# Mutating a minibinder against the regulatory protein MerR

The target is the regulatory protein MerR from Actinomycetes, or possibly one domain of it.

Target sequence: MAVDKLDDEDYPAWTMGQAADALDVQPAFLRSLDAAEVVQAHRSSGGHRRYSRRQLRLAARVRELFDDGMTLAAAERIVRLEDELAASRAENADLRRRLGEQAESTETERED

Starting binder: SVTEEELRELVKAEAAITAEKFGVEPFDDEAIDAITQGAENFVKHEGTDDMKKIAQFARQVLSVLAFGAQIGNTEAYQELLELVMDPAFFEDD

Predicted structure:
């Protein structure tokens, strides 16, 4: 496995078994999250489930919430946090674009 | 080894705990029957008689069902019930 792919948090490097072991969950839990469209696994060319590092973090978070039980309040908080995360990611992408790759050469304006 | 009746009692216990934890209506007999069949499939696939491992399986699947019920996703709820009854669900594709 190439090191570049390990740095890509969206690269589906993890098998079902590896993911289940890392999260200390039954594989059926991950399959259930996939079926419920909560965490939808990637499929390899052979049809096997593969998970990215980002998906593992999401599944871990879902497990934590399920350990405490889901309520209407918890569901509302999840939606709110998802909205905040999407906004933060959009801001990051915009800031990176303004600064250029990593050179930070794009000038838009100057603070004091 | 573990009998169907022992699995059903375990599933009923886990279902009661899960429904209370998620604040949803108690699981009906259809759901209990489906998860009991799923537990039988799990036992067969894993070759296990470890009741703690079986309980973890039941609790984790029931939690996904309870979440679906809590947010009103009846399609995902019904699909998962059907899937766990199919032994193919336990195969890694």
């Amino acid at each position: 496995m190439a090191v570049d792919k390990l740095d890509d948090e969206d690269y589906p490097a993890w098998t079902m078994g590896q993911a289940a072991d890392a999260l200390d969950v039954q594989p059926a839990f991950l399959r259930s999250l996939d079926a419920a469209e909560v965490v939808q696994a990637h499929r390899s060319s052979g049809g096997h489930r593969r998970y990215s590092r980002r998906q593992l973090r999401l599944a871990a978070r879902v497990r934590e919430l399920f350990d405490d039980g889901m309520t209407l309040a918890a569901a509302e908080r999840i939606v709110r946090l998802e909205d905040e995360l999407a906004a933060s990611r959009a801001e990051n992408a915009d800031l990176r674009r303004r600064l250029g790759e990593q050179a930070e050469s794009t000038e838009t304006e100057r603070e004091d | 080894s573990v009998t169907e009746e022992e699995l059903r009692e375990l599933v009923k216990a886990e279902a009661a705990i899960t429904a209370e934890k998620f604040g949803v209506e108690p699981f009906d007999d259809e759901a209990i029957d489906a998860i009991t069949q799923g537990a039988e499939n799990f036992v067969k696939h894993e070759g296990t008689d470890d009741m703690k491992k079986i309980a973890q399986f039941a609790r984790q699947v029931l939690s996904v069902l309870a979440f679906g019920a809590q947010i009103g996703n009846t399609e995902a709820y019904q699909e998962l019930l059907e899937l766990v009854m199919d032994p193919a669900f336990f195969e890694d594709d």

All structures and binding outcomes here are predictions from modeled complexes, not measurements.

## Round 1: p.Phe22His

Q: What happens when histidine replaces Phe22 in the binder's first helix?

A: The mutation is predicted to be very harmful, so the starting design remains the incumbent. Phe22 rests against target Phe66 and Gly69, while the variant has no reliable placement. A smaller, more polar ring probably suits this nonpolar patch poorly.

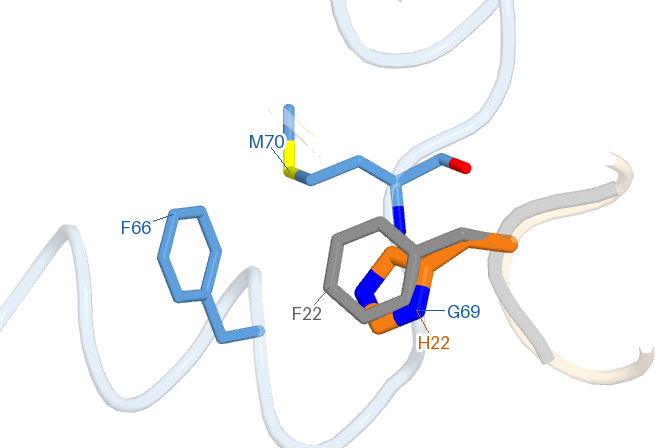
p.Phe22His overlaid on the incumbent's pose, with the old side chain gray, the new one orange, and target Phe66, Gly69 and Met70 blue. Only one of the repeated predictions is pictured each time, with dashes for its possible hydrogen bonds; the discussion ignores those that don't recur across predictions.

## Round 2: p.Gln56Glu + p.Phe57Gln

Q: How does helix 3 fare with an added charge and one less ring?

A: The pair is predicted to be very harmful and is dropped. Binder Gln56 hydrogen-bonds to target Gln26 and the Asp24 backbone, while binder Phe57 covers target Ala28. The variant's binding mode is uncertain. Glutamate lacks glutamine's hydrogen-bond donor, but losing the ring could matter as much.

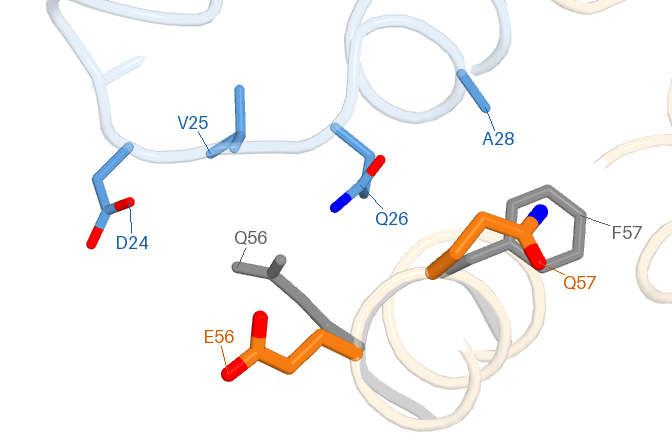
p.Gln56Glu + p.Phe57Gln overlaid on the incumbent's pose, near target Asp24, Gln26 and Ala28.

## Round 3: p.Phe67Ile + p.Gln70Phe

Q: What if helix 3 carries phenylalanine at position 70 instead of 67?

A: This is predicted to be harmful, and the incumbent stays. Binder Phe67 lies against target Val38 and Phe66, and binder Gln70 against target Thr71. The variant cannot be positioned with confidence, and neither mutation can be singled out.

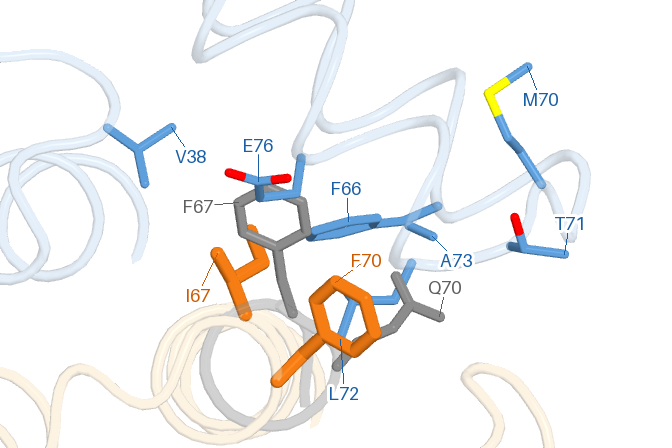
p.Phe67Ile + p.Gln70Phe, with target residues including Val38, Phe66 and Thr71.

## Round 4: p.Phe22Tyr + p.Leu80Met + p.Glu91Val

Q: What comes of changing helices 1, 4 and 5 together?

A: Predicted to be harmful, the trio is discarded. In the incumbent, Phe22 meets target Phe66 and Gly69, Leu80 meets target Ser32, and Glu91 grazes target Arg31. No dependable complex emerges for the variant. Tyrosine's hydroxyl may be awkward to bury, though its effect is not isolated.

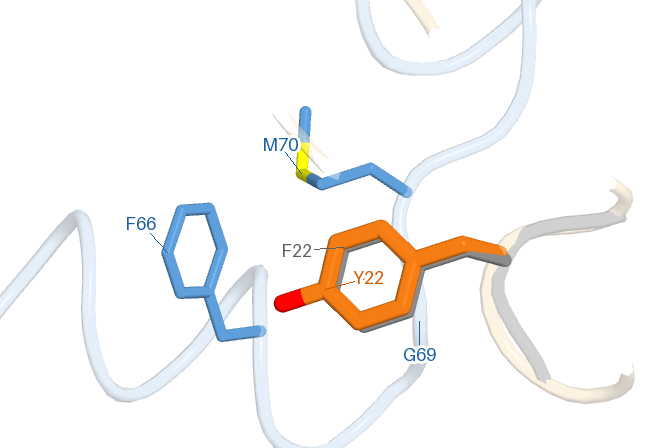
p.Phe22Tyr overlaid on the incumbent's pose, beside target Phe66, Gly69 and Met70.

## Round 5: p.Phe57Tyr + p.Ser63Gly + p.Phe89Tyr

Q: How do helices 3 and 5 respond to two tyrosines and a glycine?

A: The combination is predicted to be very harmful and is not kept. Binder Phe57 and Phe89 both touch target Ala28, Phe89 also engages target Arg31, and binder Ser63 meets target Phe66. The new contacts cannot be read reliably. Glycine may loosen helix 3, or the hydroxyls may disturb packing.

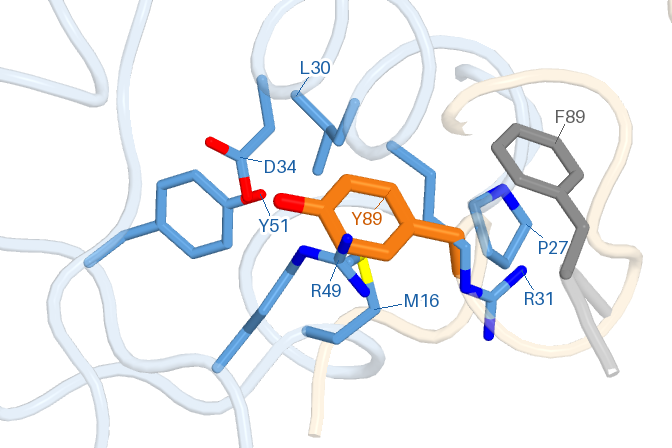
p.Phe89Tyr overlaid on the incumbent's pose, near target Pro27, Leu30 and Arg31.

## Round 6: p.Lys12Glu + p.Gln60Glu + p.Phe90His

Q: What about glutamates in helices 1 and 3, plus histidine in helix 5?

A: Together they are predicted to be helpful, giving a new incumbent. Binder Glu60 keeps glutamine's packing against target Val25 and Phe29 and its hydrogen bond to the Gln26 backbone, and now also leans on Gln26. Binder His90 only brushes target Arg31, where Phe90 made a backbone hydrogen bond, and position 12 has no lasting contact either way. These small shifts do not clearly explain the gain.

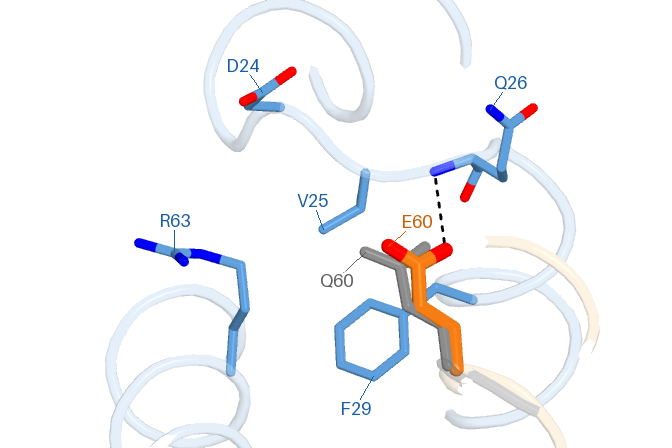
p.Gln60Glu, with target residues including Val25, Gln26 and Phe29.

## Round 7: p.Gly68Leu

Q: What does leucine do in place of glycine in helix 3?

A: It is predicted to be very helpful and is carried forward. Binder Gly68 has no steady partner, whereas Leu68 reaches target Ala36. Leucine plausibly fills a nonpolar gap and steadies the helix. Elsewhere, binder Asp92 gains salt bridges to target Arg43 and Arg49 and a backbone hydrogen bond to Arg49, while binder Glu60 loses its packing against target Gln26.

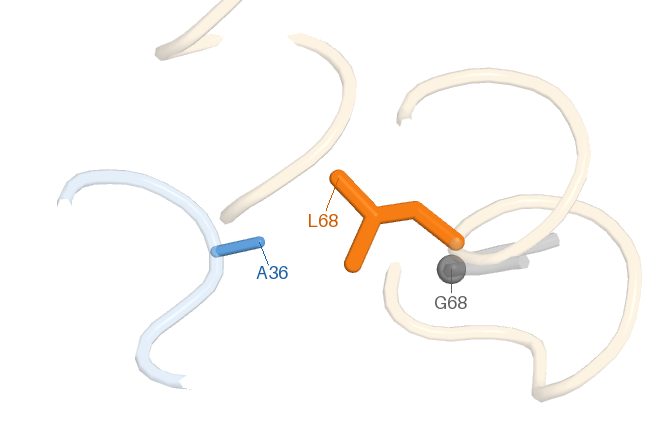
p.Gly68Leu beside target Ala36.

## Round 8: p.Ala76Leu + p.Glu91Ala

Q: What follows from a larger side chain in helix 4 and a smaller one in helix 5?

A: The pair is predicted to be helpful and joins the incumbent. Binder Ala76 only skims target Ala35, but Leu76 settles against target Ala36 and Glu37. Position 91 scarcely meets target Arg31 before or after. Added packing is a likely explanation, although the mutations are not tested separately.

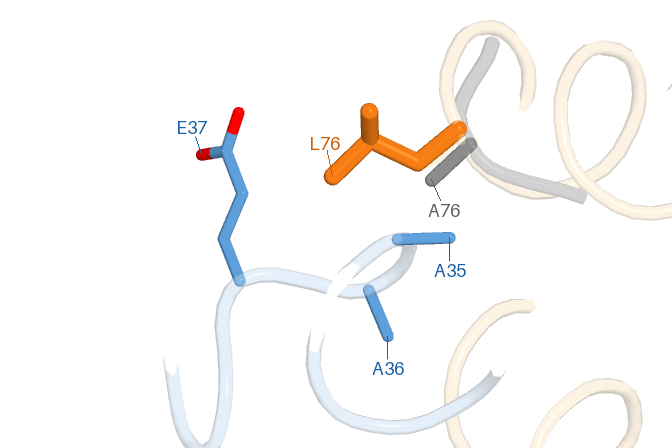
p.Ala76Leu beside target Ala35, Ala36 and Glu37.

## Round 9: p.Lys44Glu

Q: Does reversing a charge in helix 2 matter?

A: The reversal is predicted to be harmless, leaving things about level, and is not adopted. Neither lysine nor glutamate makes a persistent target contact here.

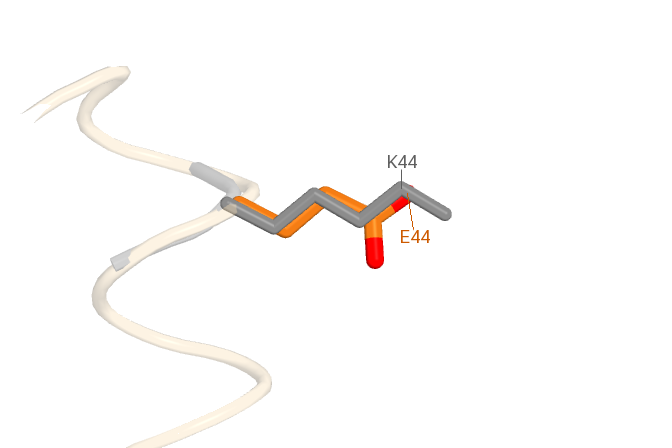
p.Lys44Glu, with no target residue close enough to draw.

## Round 10: p.Val64Tyr + p.Phe89Glu

Q: How does the design take a ring in helix 3 and an acid in helix 5?

A: These mutations are predicted to be very harmful, so the incumbent stands. Binder Val64 nestles against target Phe29 and Ser32, and binder Phe89 against target Ala28 and Arg31. The variant finds no convincing fit. Tyrosine may crowd the first site, and glutamate may sacrifice packing at the second.

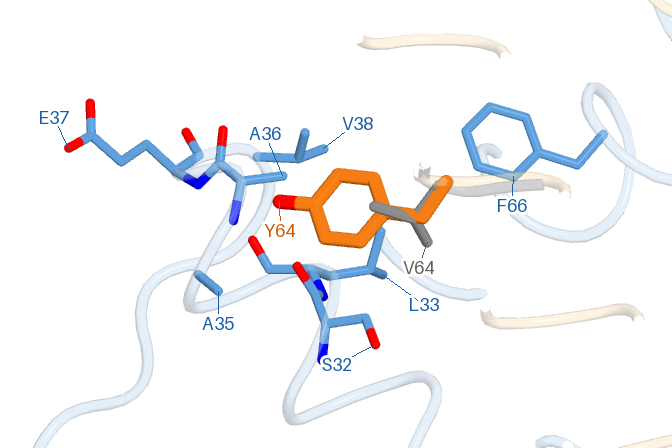
p.Val64Tyr overlaid on the incumbent's pose, near target Ser32, Leu33, Val38 and Phe66.

## Round 11: p.His90Leu

Q: What if leucine replaces the histidine in helix 5?

A: Leucine is predicted to be harmful, and histidine stays. In the current incumbent, His90 makes a backbone hydrogen bond to target Arg31, while Leu90 merely grazes target Ala28 and Arg31. Binder Asp92 also loses its backbone bond to target Arg49, although binder Asp93 gains contact with target His48. The side chain may act indirectly, by positioning the binder's tail.

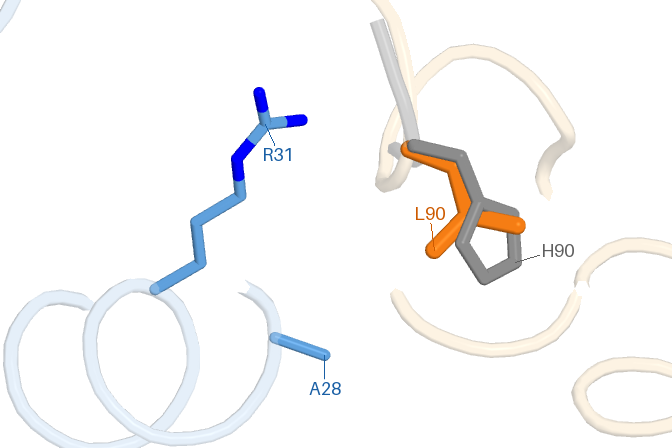
p.His90Leu beside target Ala28 and Arg31.

## Round 12: p.Phe57Tyr + p.Glu60Asp + p.Leu68Asn

Q: What do an added hydroxyl, a shorter acid and an amide do to helix 3?

A: The set is predicted to be very harmful and is rejected. Binder Tyr57 still covers target Ala28. Binder Asp60 retains target Phe29 and the Gln26 backbone bond but loses Val25, and binder Asn68 hardly reaches target Ala36. Lost nonpolar packing is a plausible cause, consistent with round 7.

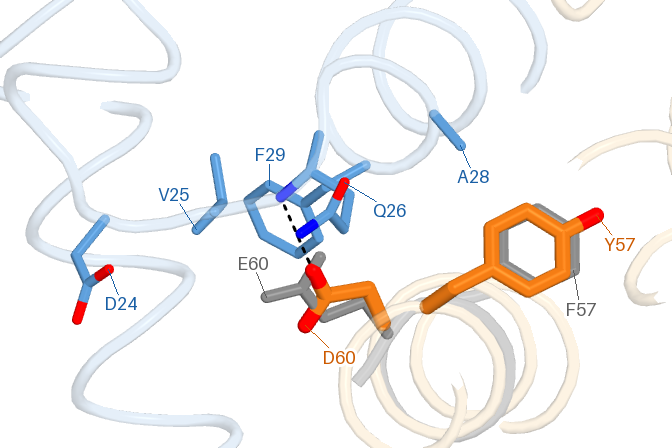
p.Glu60Asp + p.Phe57Tyr near target Val25, Gln26, Ala28 and Phe29.

## Round 13: p.Phe22Met + p.Ser63Asp + p.Leu76Ser

Q: How do methionine, aspartate and serine fare in helices 1, 3 and 4?

A: Collectively they are predicted to be harmless, with no real gain, so the incumbent holds. Binder Met22 preserves the contacts with target Phe66 and Gly69, suggesting that a flexible nonpolar chain can replace the ring. Binder Asp63 still touches Phe66 but sits near the like charge of target Asp67. Binder Ser76 trades leucine's packing for glancing contact with target Ala35 and Ala36. The contacts do not explain why these apparent costs are tolerated.

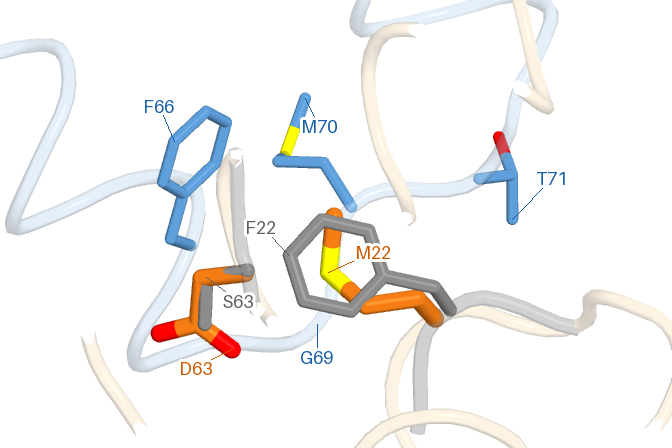
p.Phe22Met + p.Ser63Asp near target Phe66, Gly69, Met70 and Thr71.

## Round 14: p.Phe57Tyr + p.Leu76Gln

Q: What results from more polar side chains in helices 3 and 4?

A: The pair is predicted to be harmful and is set aside. Binder Tyr57 keeps target Ala28, but binder Phe89 loses its hold there. Binder Gln76 still touches target Ala36 and now hydrogen-bonds to Glu37. Since serine at 76 is tolerated in round 13, suspicion falls on the tyrosine, though it is never tested alone.

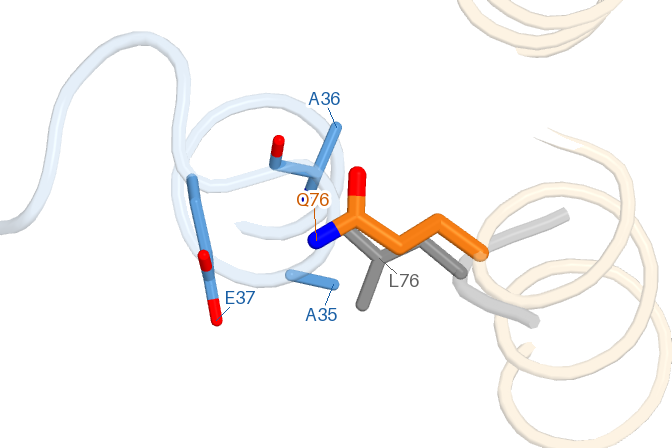
p.Leu76Gln beside target Ala35, Ala36 and Glu37.

## Round 15: p.Phe67Tyr

Q: What does a hydroxyl on this helix 3 ring change?

A: It is predicted to be harmful, so phenylalanine remains. Binder Tyr67 keeps target Val38 and Phe66 and adds Leu72. The tail also rearranges: backbone bonding to target Arg31 moves from binder His90 and Asp92 to Ala91, and binder Asp93 takes over Asp92's salt bridge to target Arg43 and adds one to Arg49. The cost of burying a hydroxyl may outweigh the extra contact.

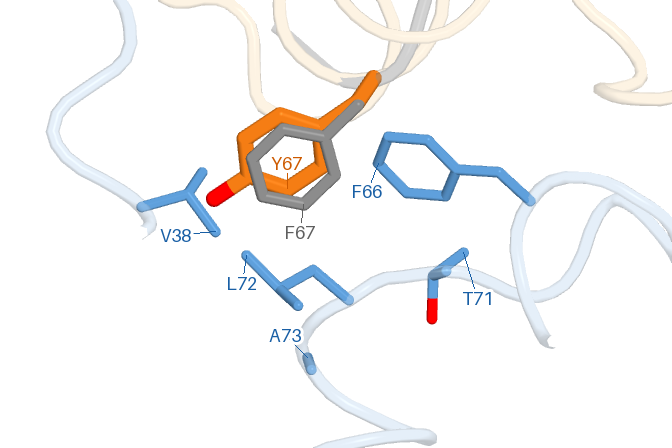
p.Phe67Tyr near target Val38, Phe66 and Leu72.

## Round 16: p.Phe22Ile + p.Phe42Ala + p.Val61Lys

Q: What if helices 1 and 2 each give up a ring while helix 3 takes a lysine?

A: Predicted to be very harmful, this variant goes no further. In the incumbent, Phe22 contacts target Phe66 and Gly69, Phe42 contacts target Gln26, and Val61 lightly touches target Ala28 and Ser32. The variant has no trustworthy placement. Lost packing or a partly buried charge could be responsible.

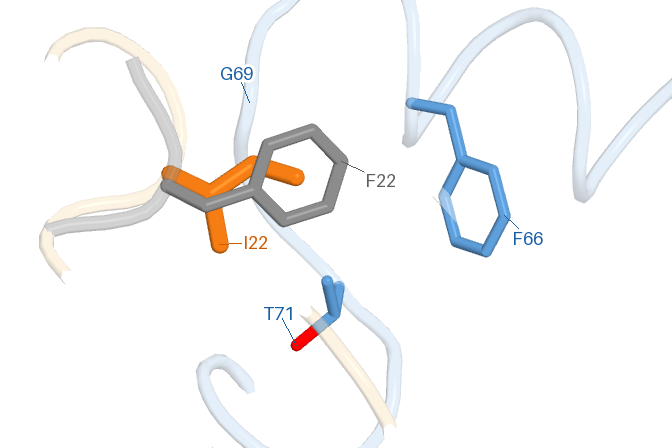
p.Phe22Ile overlaid on the incumbent's pose, beside target Phe66, Gly69 and Thr71.

## Round 17: p.Glu6Met

Q: What is the effect of swapping an acid for methionine early in helix 1?

A: The swap is predicted to be harmful and is left out. Neither residue consistently touches the target, so the contacts offer no explanation.

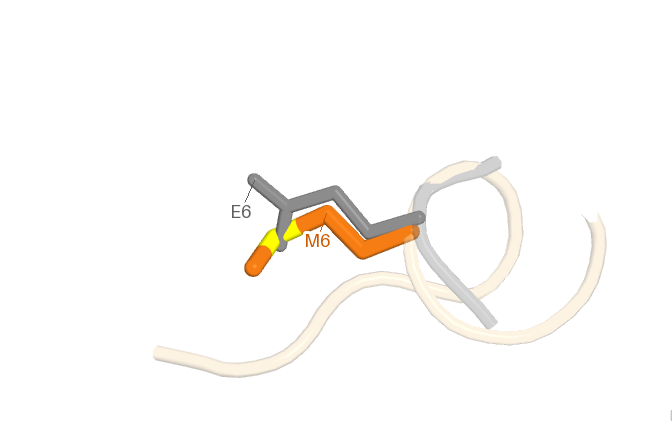
p.Glu6Met, with no target residue close enough to draw.

## The final design

The best design carries p.Lys12Glu + p.Gln60Glu + p.Gly68Leu + p.Ala76Leu + p.Phe90His + p.Glu91Ala. It is predicted to be far better than the start, with a confidently modeled interface.

Final sequence: SVTEEELRELVEAEAAITAEKFGVEPFDDEAIDAITQGAENFVKHEGTDDMKKIAQFAREVLSVLAFLAQIGNTELYQELLELVMDPAFHADD

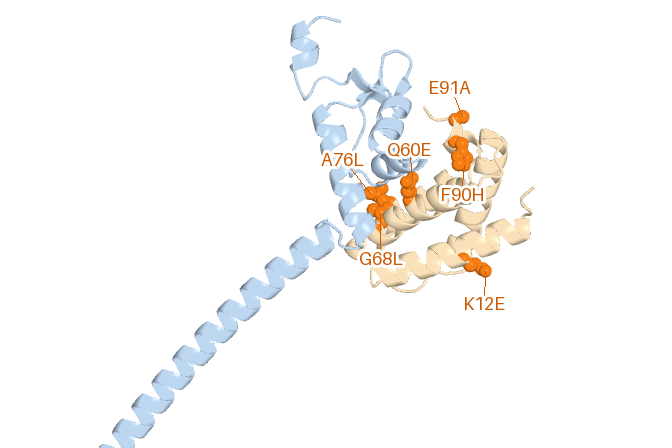
The final complex, with the target pale blue, the binder pale orange and the mutated side chains as orange spheres.

## What MerR wants from a binder

The predictions favor a nonpolar face on binder helix 3: Phe57 on target Ala28, Val64 on target Phe29 and Ser32, Phe67 on target Val38 and Phe66, and Leu68, the clearest single gain, on target Ala36. Around it, they favor phenylalanine or perhaps methionine at binder position 22, phenylalanine at 89 and, less firmly, leucine at 76.

Polar contacts complete the modeled interface. Binder Gln56 and Glu60 hydrogen-bond to the target loop spanning Asp24 to Gln26, while binder His90 and the acidic Asp92 and Asp93 engage target Arg31, Arg43 and Arg49 between them.

The predictions argue against histidine at binder position 22, tyrosine at 67, leucine at 90 and methionine at 6. Tyrosine at 57 or 64 and asparagine at 68 also look unfavorable, though that evidence comes only from combined mutations.